# Designing a nanobody against IscA

The target is the Fe-S cluster assembly iron-binding protein IscA from Lentzea.

Target sequence: MLEISSAAASAIDDLTGAGERAGLRIQITAETDAGAALSAAVTEQSGPDDQLIRASTGAKVFIEPAAALYLTDKVLDVRKDVDGKVQFTFHGKV

Starting nanobody, numbered sequentially along the chain: QVQLVESGGGLVQAGGSLRLSCAASGSISRYLYMGWYRQAPGKQRELVAAIFRSGNAKYADSVKGRFTLSRDNAKNTVYLQMNSLKPEDTAVYYCNVGSQGSYWGQGTQVTVSS

In silico complex, binder last:
């Protein structure tokens, strides 16, 4: 199951505010021999068979079923880019 | 519009094997993957295996090492080889090209007796 870092949970909470339906949706957008491309976007609509994970802050993460197969041993994390914008990342568990 | 037909289910003793088939009629090229889902009584439907257009296959932890996907492009068919079957694998098995469109067929019943 995908693990959610405390930093990512806080970032999701900040981006979604107090929205009861809002969460971060993770989906697979492309797949090649080199791996999968994933997107992470704030949404109020999950897919019908999405996996739901609640972070420690109560923030919601919706994971498309095929993306969930890729992410079973990963951590959702964050970093800031050169402009200070939050970027979601995925890395292996240590 | 793609149509998918499941077959190959049946009754098998624990430790046995079955091969399921998902025959497609129509274009599947716009779909990123074809997957096998299962739903046991009183359980949520779960994706257990998916094969992508690249040919890469991914598996849920509950079936990894026991189930193997393969694809026969000449027959436009995806197979799920299920080995070392357990009673907890008992479910109706469905194939689909994702969650969009909600084209769920009748599925094929797999029953594993102890």
């Amino acid at each position: 199951m995908l693990e959610i870092s405390s930093a990512a949970a806080s970032a999701i909470d900040d981006l979604t505010g107090a929205g009861e339906r809002a969460g971060l949706r993770i989906q697979i957008t492309a797949e090649t021999d080199a791996g999968a491309a994933l997107s992470a976007a704030v949404t109020e609509q999950s897919g019908p068979d999405d996996q739901l994970i609640r972070a420690s802050t109560g923030a919601k993460v919706f994971i498309e079923p095929a993306a969930a197969l890729y992410l079973t041993d990963k951590v959702l994390d964050v970093r800031k880019d050169v402009d200070g914008k939050v970027q979601f990342t995925f890395h292996g568990k240590v | 519009q793609v149509q998918l037909v499941e077959s190959g289910g049946g009754l098998v003793q624990a430790g046995g094997s079955l091969r399921l088939s998902c025959a497609a009629s129509g274009s599947i090229s716009r779909y990123l993957y074809m997957g096998w889902y299962r739903q046991a009584p009183g359980k949520q439907r779960e994706l257990v295996a998916a094969i992508f257009r690249s040919g890469n296959a991914k598996y849920a932890d509950s079936v990894k090492g026991r189930f193997t996907l393969s694809r026969d492009n000449a027959k436009n068919t995806v197979y799920l080889q299920m080995n070392s079957l357990k009673p907890e694998d008992t479910a109706v098995y469905y194939c689909n090209v994702g969650s969009q469109g909600s084209y769920w067929g009748q599925g094929t019943q797999v029953t594993v007796s102890s």

All structures and mutation effects here are inferred by computation, not measured.

## Candidate 1

True or false: mutating the binder's leucine 32 to tyrosine, serine 54 to glutamine, asparagine 56 to lysine and serine 99 to phenylalanine weakens predicted binding. True, greatly, and no reliable pose emerges. Leu32 normally rests against the target's Ile28 and Ala30, while Ser54 and Asn56 hydrogen-bond to its Glu31. Any of these contacts may be upset.

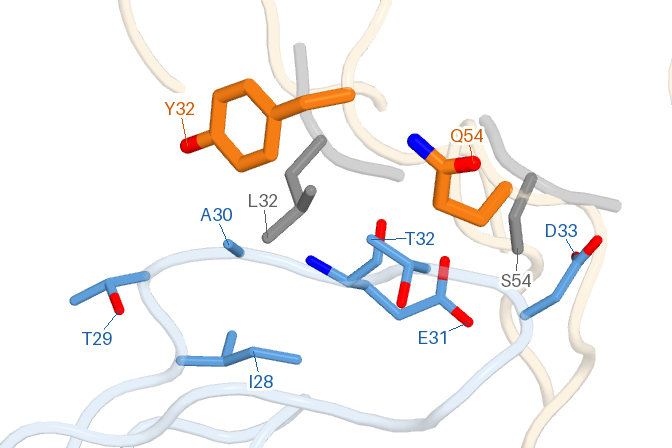
Leucine 32 to tyrosine and serine 54 to glutamine near target Ile28 and Glu31, with old side chains gray, new ones orange and target residues blue. The close-ups each come from a single predicted structure, whose polar contacts are dashed; the text counts only contacts that most of the models share.

## Candidate 2

What are alanine 50 to leucine, phenylalanine 52 to serine, serine 54 to lysine and lysine 58 to tryptophan, all in CDR2, likely to do to binding? Likely diminish it sharply. The complex becomes uncertain. Serine cannot fill Phe52's place among the target's Ile28, Glu31, Ala66 and Tyr70, though the other mutations may share the blame.

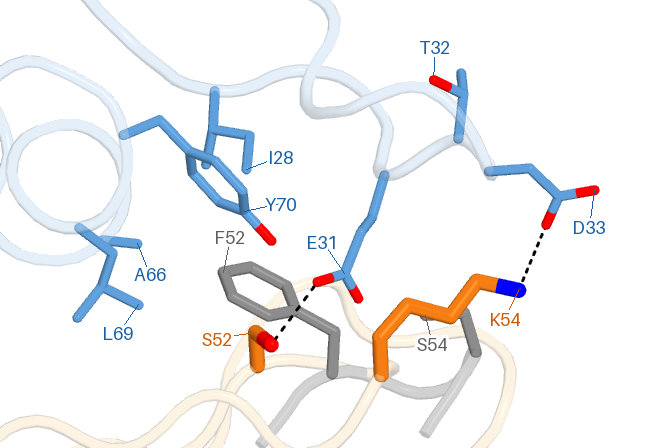
Phenylalanine 52 to serine and serine 54 to lysine near target Ile28, Glu31 and Tyr70.

## Candidate 3

Does tyrosine 33 to isoleucine, in CDR1, weaken or strengthen the predicted association? It weakens it greatly. Tyr33 lies against the target's helical Ala66, and without a dependable new pose, the reason isoleucine fails here is unclear.

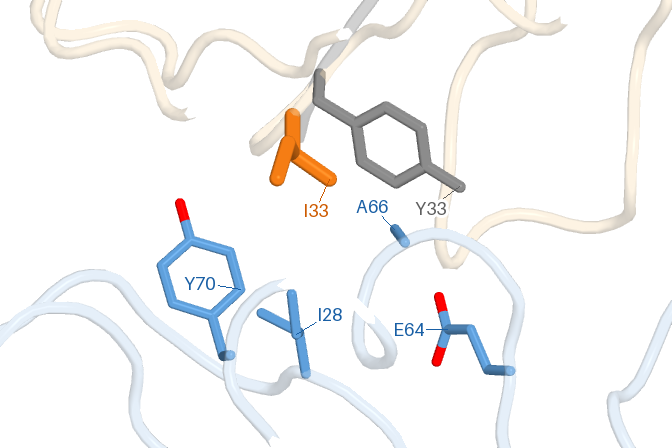
Tyrosine 33 to isoleucine near target Ile28 and Ala66.

## Candidate 4

For predicted binding, is serine 54 to glutamate an upgrade or a downgrade? A steep downgrade, with no convincing pose. The serine hydrogen-bonds to the target's Glu31, and a negative charge is probably repelled by that residue and nearby Asp33.

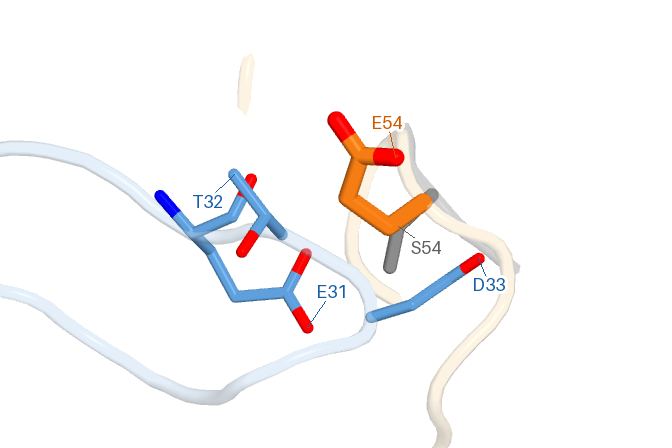
Serine 54 to glutamate, overlaid on the earlier pose beside target Glu31 and Asp33.

## Candidate 5

Does tyrosine 33 to arginine improve complementarity at the interface? No, predicted binding worsens. The binder docks differently, trading tyrosine's contact with the target's Ala66 for a salt bridge to Glu31 and packing against Leu69 and Tyr70. The new charge pair apparently cannot make up for the original arrangement.

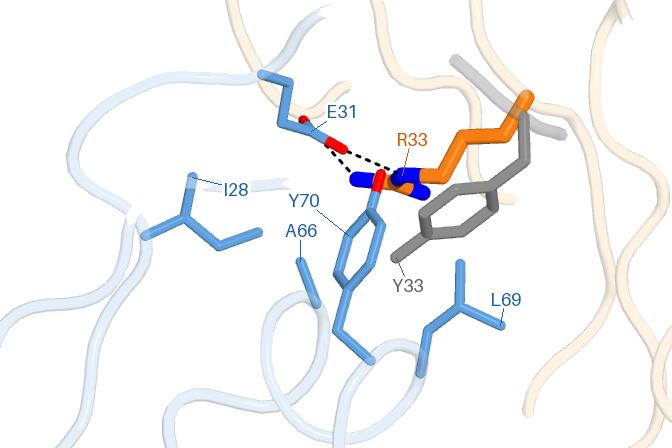
Tyrosine 33 to arginine in the new pose, near target Glu31, Leu69 and Tyr70.

## Candidate 6

Is the phenylalanine 52 to tyrosine version a better binder than the baseline, still the starting design? No, it is predicted to be far poorer, and cannot be placed reliably. The added hydroxyl may be hard to accommodate where the ring meets the target's Ile28, Ala66 and Tyr70.

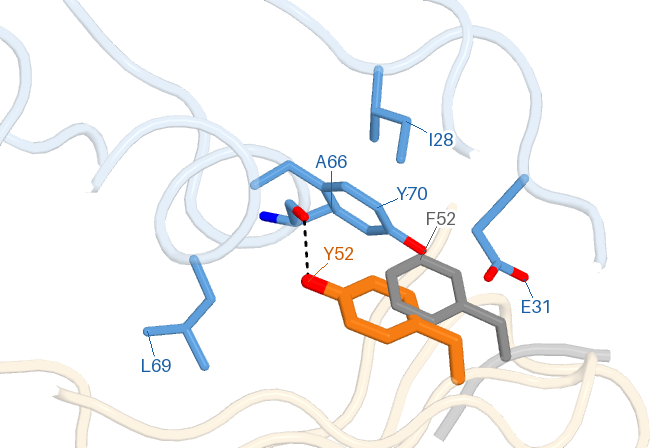
Phenylalanine 52 to tyrosine near target Ile28, Ala66 and Tyr70.

## Candidate 7

True or false: alanine 50 to tryptophan lowers predicted affinity. True. Alanine only grazes the target's Leu69, whereas tryptophan presses on Ala66 and Leu69, and the pose shifts. The binder picks up target Thr29 and Glu64, but its Leu47 loses Leu69 and its Phe52 loses Ile28 and Tyr70. The bulky ring seems to displace useful packing.

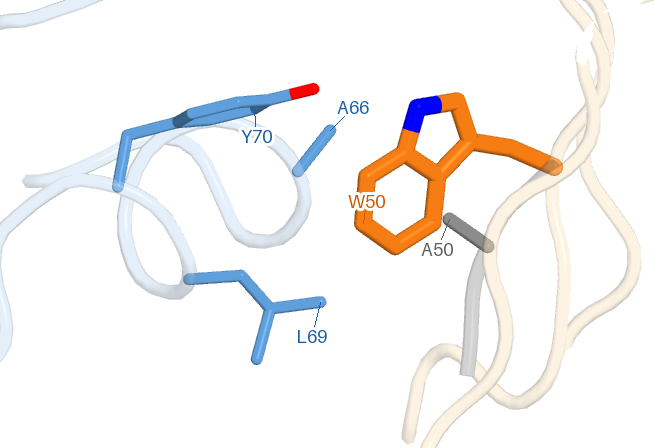
Alanine 50 to tryptophan near target Ala66 and Leu69.

## Candidate 8

What is serine 54 to threonine likely to do to binding? Likely very little, so the baseline stays. Threonine retains a hydroxyl, preserving the hydrogen bond to the target's Glu31 and the contact with Thr32. Extra packing on Glu31, and by the binder's Tyr37 on target Asp49 and Pro65, brings no clear benefit.

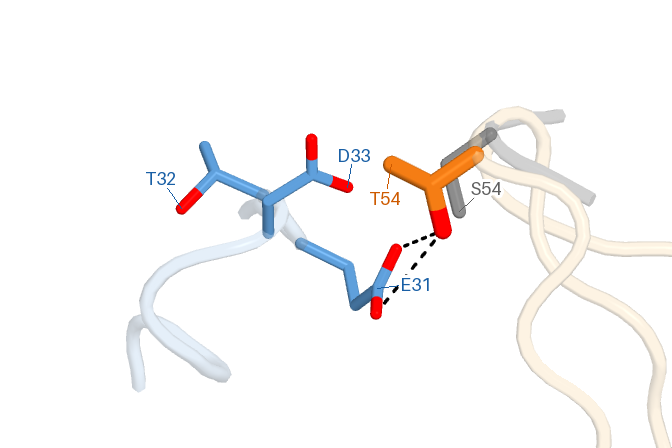
Serine 54 to threonine near target Glu31 and Thr32.

## Candidate 9

Does leucine 32 to phenylalanine weaken or strengthen the modelled association? It weakens it greatly. The ring still touches the target's Ile28 and Ala30 and adds Thr29, so the contacts do not explain the loss. Leucine's shape may simply suit this strand better.

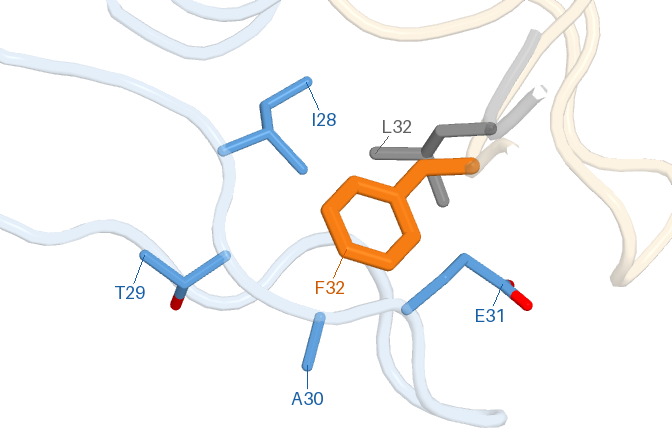
Leucine 32 to phenylalanine near target Ile28, Thr29 and Ala30.

## Candidate 10

Is combining tyrosine 33 to threonine, phenylalanine 52 to isoleucine, asparagine 56 to arginine and serine 99 to isoleucine a predicted upgrade or downgrade? A large downgrade, leaving the pose unresolved. Both rings that touch the target's Ala66 disappear, along with an asparagine that bonds to its Glu31, so no single cause stands out.

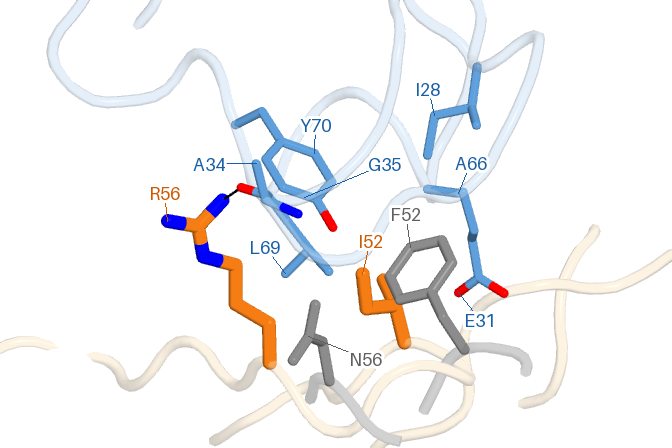
Phenylalanine 52 to isoleucine and asparagine 56 to arginine near target Ile28, Glu31 and Tyr70.

## Candidate 11

Does asparagine 56 to aspartate improve the fit? No, predicted binding worsens. Asparagine hydrogen-bonds to the target's Glu31 and Thr32 backbone, while aspartate bonds to Tyr70 instead. Replacing a hydrogen-bond donor with a negative charge probably drives the side chain away from Glu31.

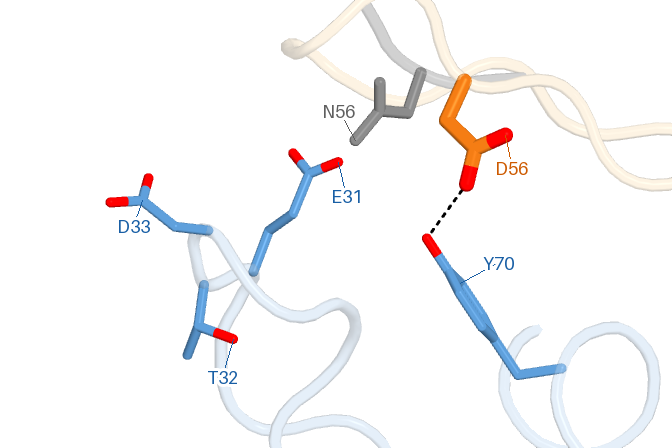
Asparagine 56 to aspartate near target Glu31, Thr32 and Tyr70.

## Candidate 12

Does glycine 98 to arginine, in CDR3, make a better binder? Yes, in the prediction, and it becomes the baseline. Glycine makes no lasting contact, but arginine's long, positive side chain forms a salt bridge with the target's Glu64 and a hydrogen bond to its Ile28 backbone, the likely sources of the gain. The binder's Tyr33 also bonds to Glu64, and its Tyr37 meets target Asp49 and Pro65.

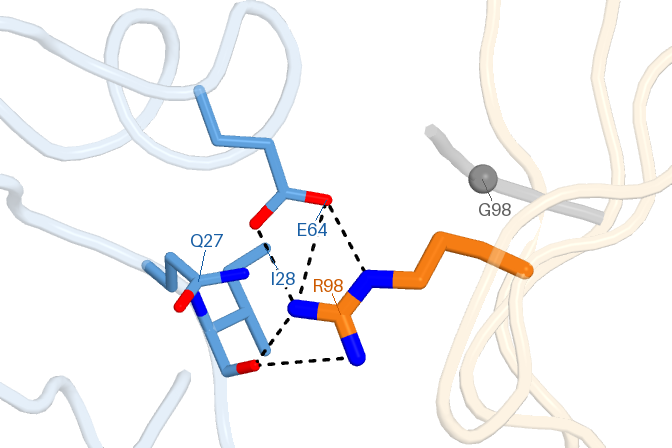
Glycine 98 to arginine in the new pose, near target Ile28 and Glu64.

## Candidate 13

True or false: on this new baseline, tyrosine 33 to arginine reduces predicted binding. True, drastically, and no trustworthy pose remains. Tyrosine's hydrogen bond to the target's Glu64 and its packing on Ala66 are given up. Arginine seems unsuited to this position in either background.

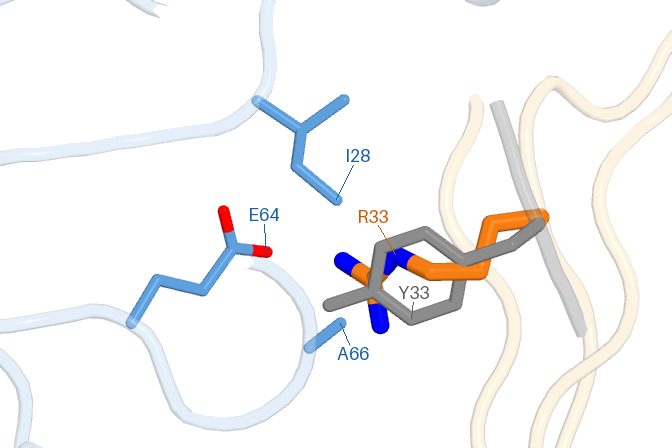
Tyrosine 33 to arginine, overlaid on the earlier pose near target Glu64 and Ala66.

## Candidate 14

What is lysine 58 to leucine likely to do to binding? Likely enhance it, and the mutation is kept. Both side chains lie against the target's Leu69 and Tyr70, but uncharged leucine plausibly suits that hydrophobic helix face better. Meanwhile the binder's Asn56 gains a hydrogen bond to target Glu31, and its Phe52 leaves Tyr70.

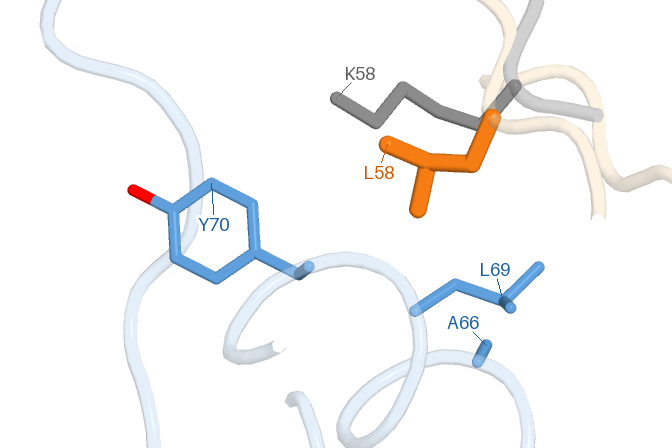
Lysine 58 to leucine near target Leu69 and Tyr70.

## Candidate 15

Together, do arginine 30 to asparagine, tyrosine 33 to isoleucine, phenylalanine 52 to leucine and serine 54 to arginine weaken or strengthen the predicted association? They strengthen it, and all four join the baseline.

The binder's Ile33 gives up the target's Glu64 but packs against Ile28 and Ala66, while Leu52 keeps Glu31 and loses Ile28. Arg54 retains a backbone hydrogen bond to target Glu31 and replaces serine's side-chain bond with a salt bridge to Asp33. The binder's Arg53 adds a backbone bond to Glu31, and position 30 stays out of contact. No one mutation can be credited, but Ile33, harmful alone earlier, evidently depends on context.

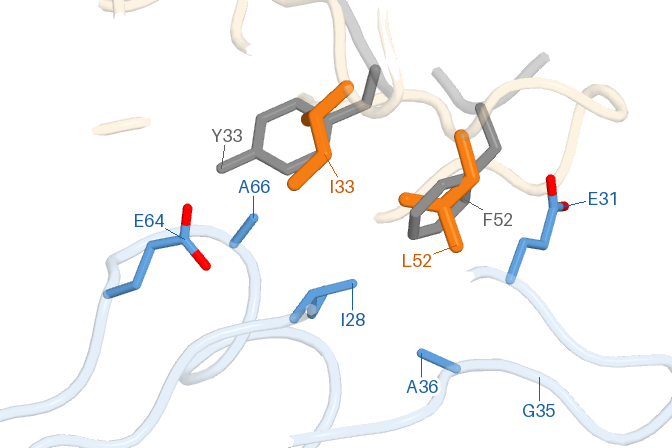
Tyrosine 33 to isoleucine and phenylalanine 52 to leucine near target Ile28, Glu31 and Ala66.

## Candidate 16

For predicted binding, is arginine 53 to tyrosine an upgrade or a downgrade? Neither; it is a sideways move, and arginine stays. Both residues make the same backbone hydrogen bond to the target's Glu31, which probably explains why the side chain matters little.

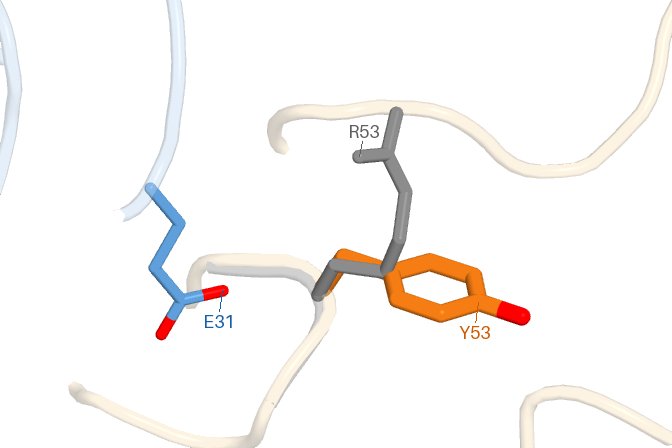
Arginine 53 to tyrosine near target Glu31.

## Candidate 17

Do leucine 32 to asparagine, arginine 54 to tryptophan, leucine 58 to tyrosine and arginine 98 to glutamine improve complementarity? No, predicted binding falls sharply and the pose is uncertain. The set removes the charges pairing with the target's Asp33 and Glu64 and alters two hydrophobic contacts, any of which could matter.

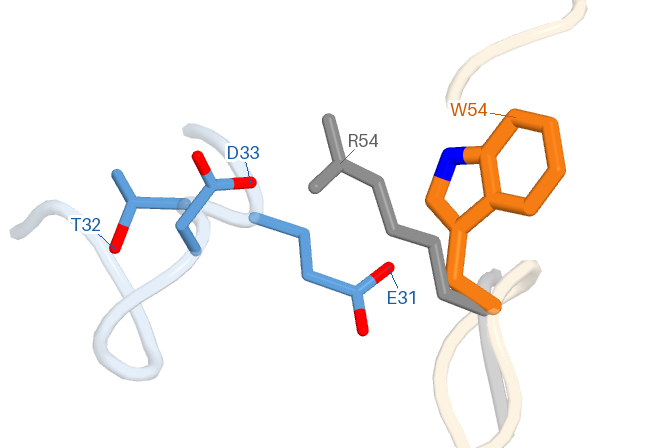
Arginine 54 to tryptophan, overlaid on the earlier pose near target Glu31 and Asp33.

## Candidate 18

Does a version with leucine 32 to methionine, leucine 52 to proline, arginine 54 to valine and arginine 98 to histidine bind better than the baseline? No, it is predicted to be far poorer, with no credible placement. The arginines that reach the target's Asp33 and Glu64 are again removed, and proline may also distort CDR2.

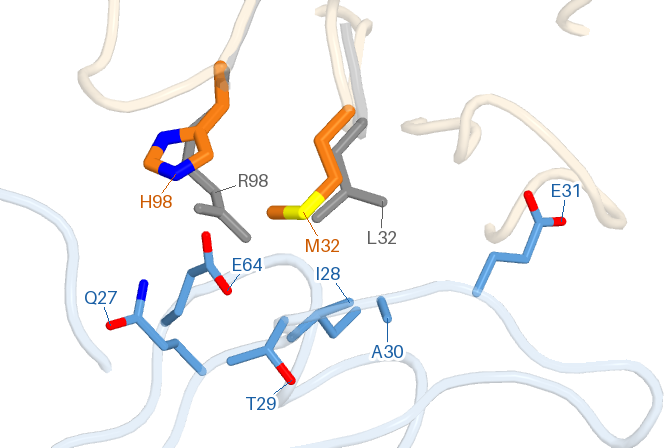
Arginine 98 to histidine and leucine 32 to methionine, overlaid on the earlier pose near target Ile28 and Glu64.

## Candidate 19

True or false: arginine 98 to threonine leaves predicted binding below the baseline. True. Short, neutral threonine has no lasting contact with the target, losing both the Glu64 salt bridge and the Ile28 backbone bond. This supports a role for arginine's reach and charge.

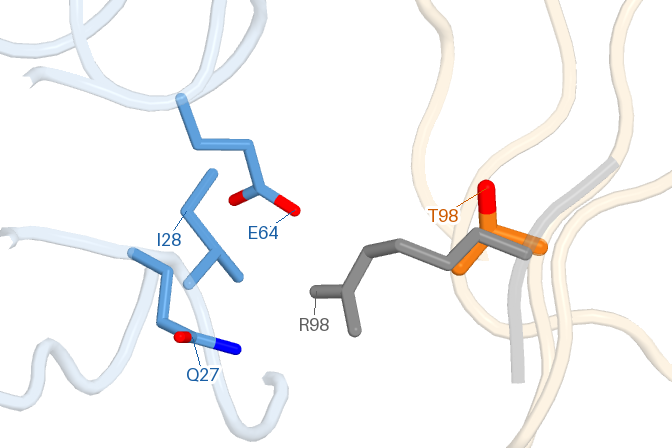
Arginine 98 to threonine near target Ile28 and Glu64.

## What this target wants

Candidate 15 is the best overall, with a confidently modelled interface and far better predicted binding than the start. It carries Asn30, Ile33, Leu52, Arg54, Leu58 and Arg98.

Final sequence: QVQLVESGGGLVQAGGSLRLSCAASGSISNYLIMGWYRQAPGKQRELVAAILRRGNALYADSVKGRFTLSRDNAKNTVYLQMNSLKPEDTAVYYCNVRSQGSYWGQGTQVTVSS

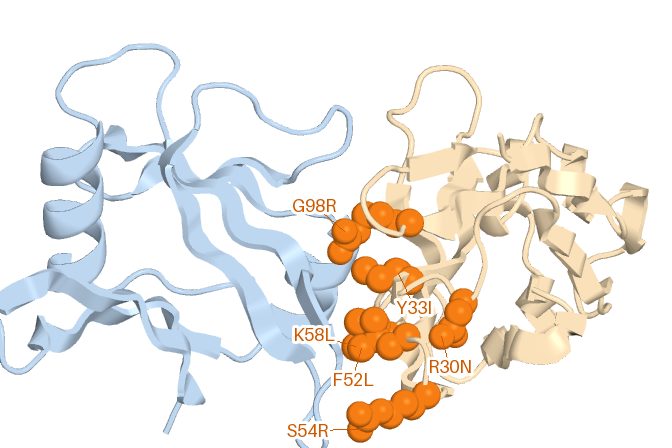
The final complex, with the target pale blue, the binder pale orange and mutated side chains as orange spheres.

The predictions favor positive and hydrogen-bonding groups facing the target's acidic residues. On the binder, Arg98 pairs with target Glu64, Arg54 with Asp33 and framework Arg45 with Asp49, while Asn56 and the backbone of positions 53 and 54 bond to Glu31.

Elsewhere they favor medium-sized hydrophobic side chains: binder Leu32 on the target's strand from Ile28 to Ala30, Leu58 on its Leu69 and Tyr70, and framework Leu47 along the same helix, with Tyr37 beside its Pro65. Binder Ile33 and Leu52 are supported only as part of the set that introduced them.

The predictions argue against acidic residues at binder positions 54 and 56, arginine at 33, a short side chain at 98, and added bulk such as phenylalanine at 32, tryptophan at 50 or tyrosine at 52.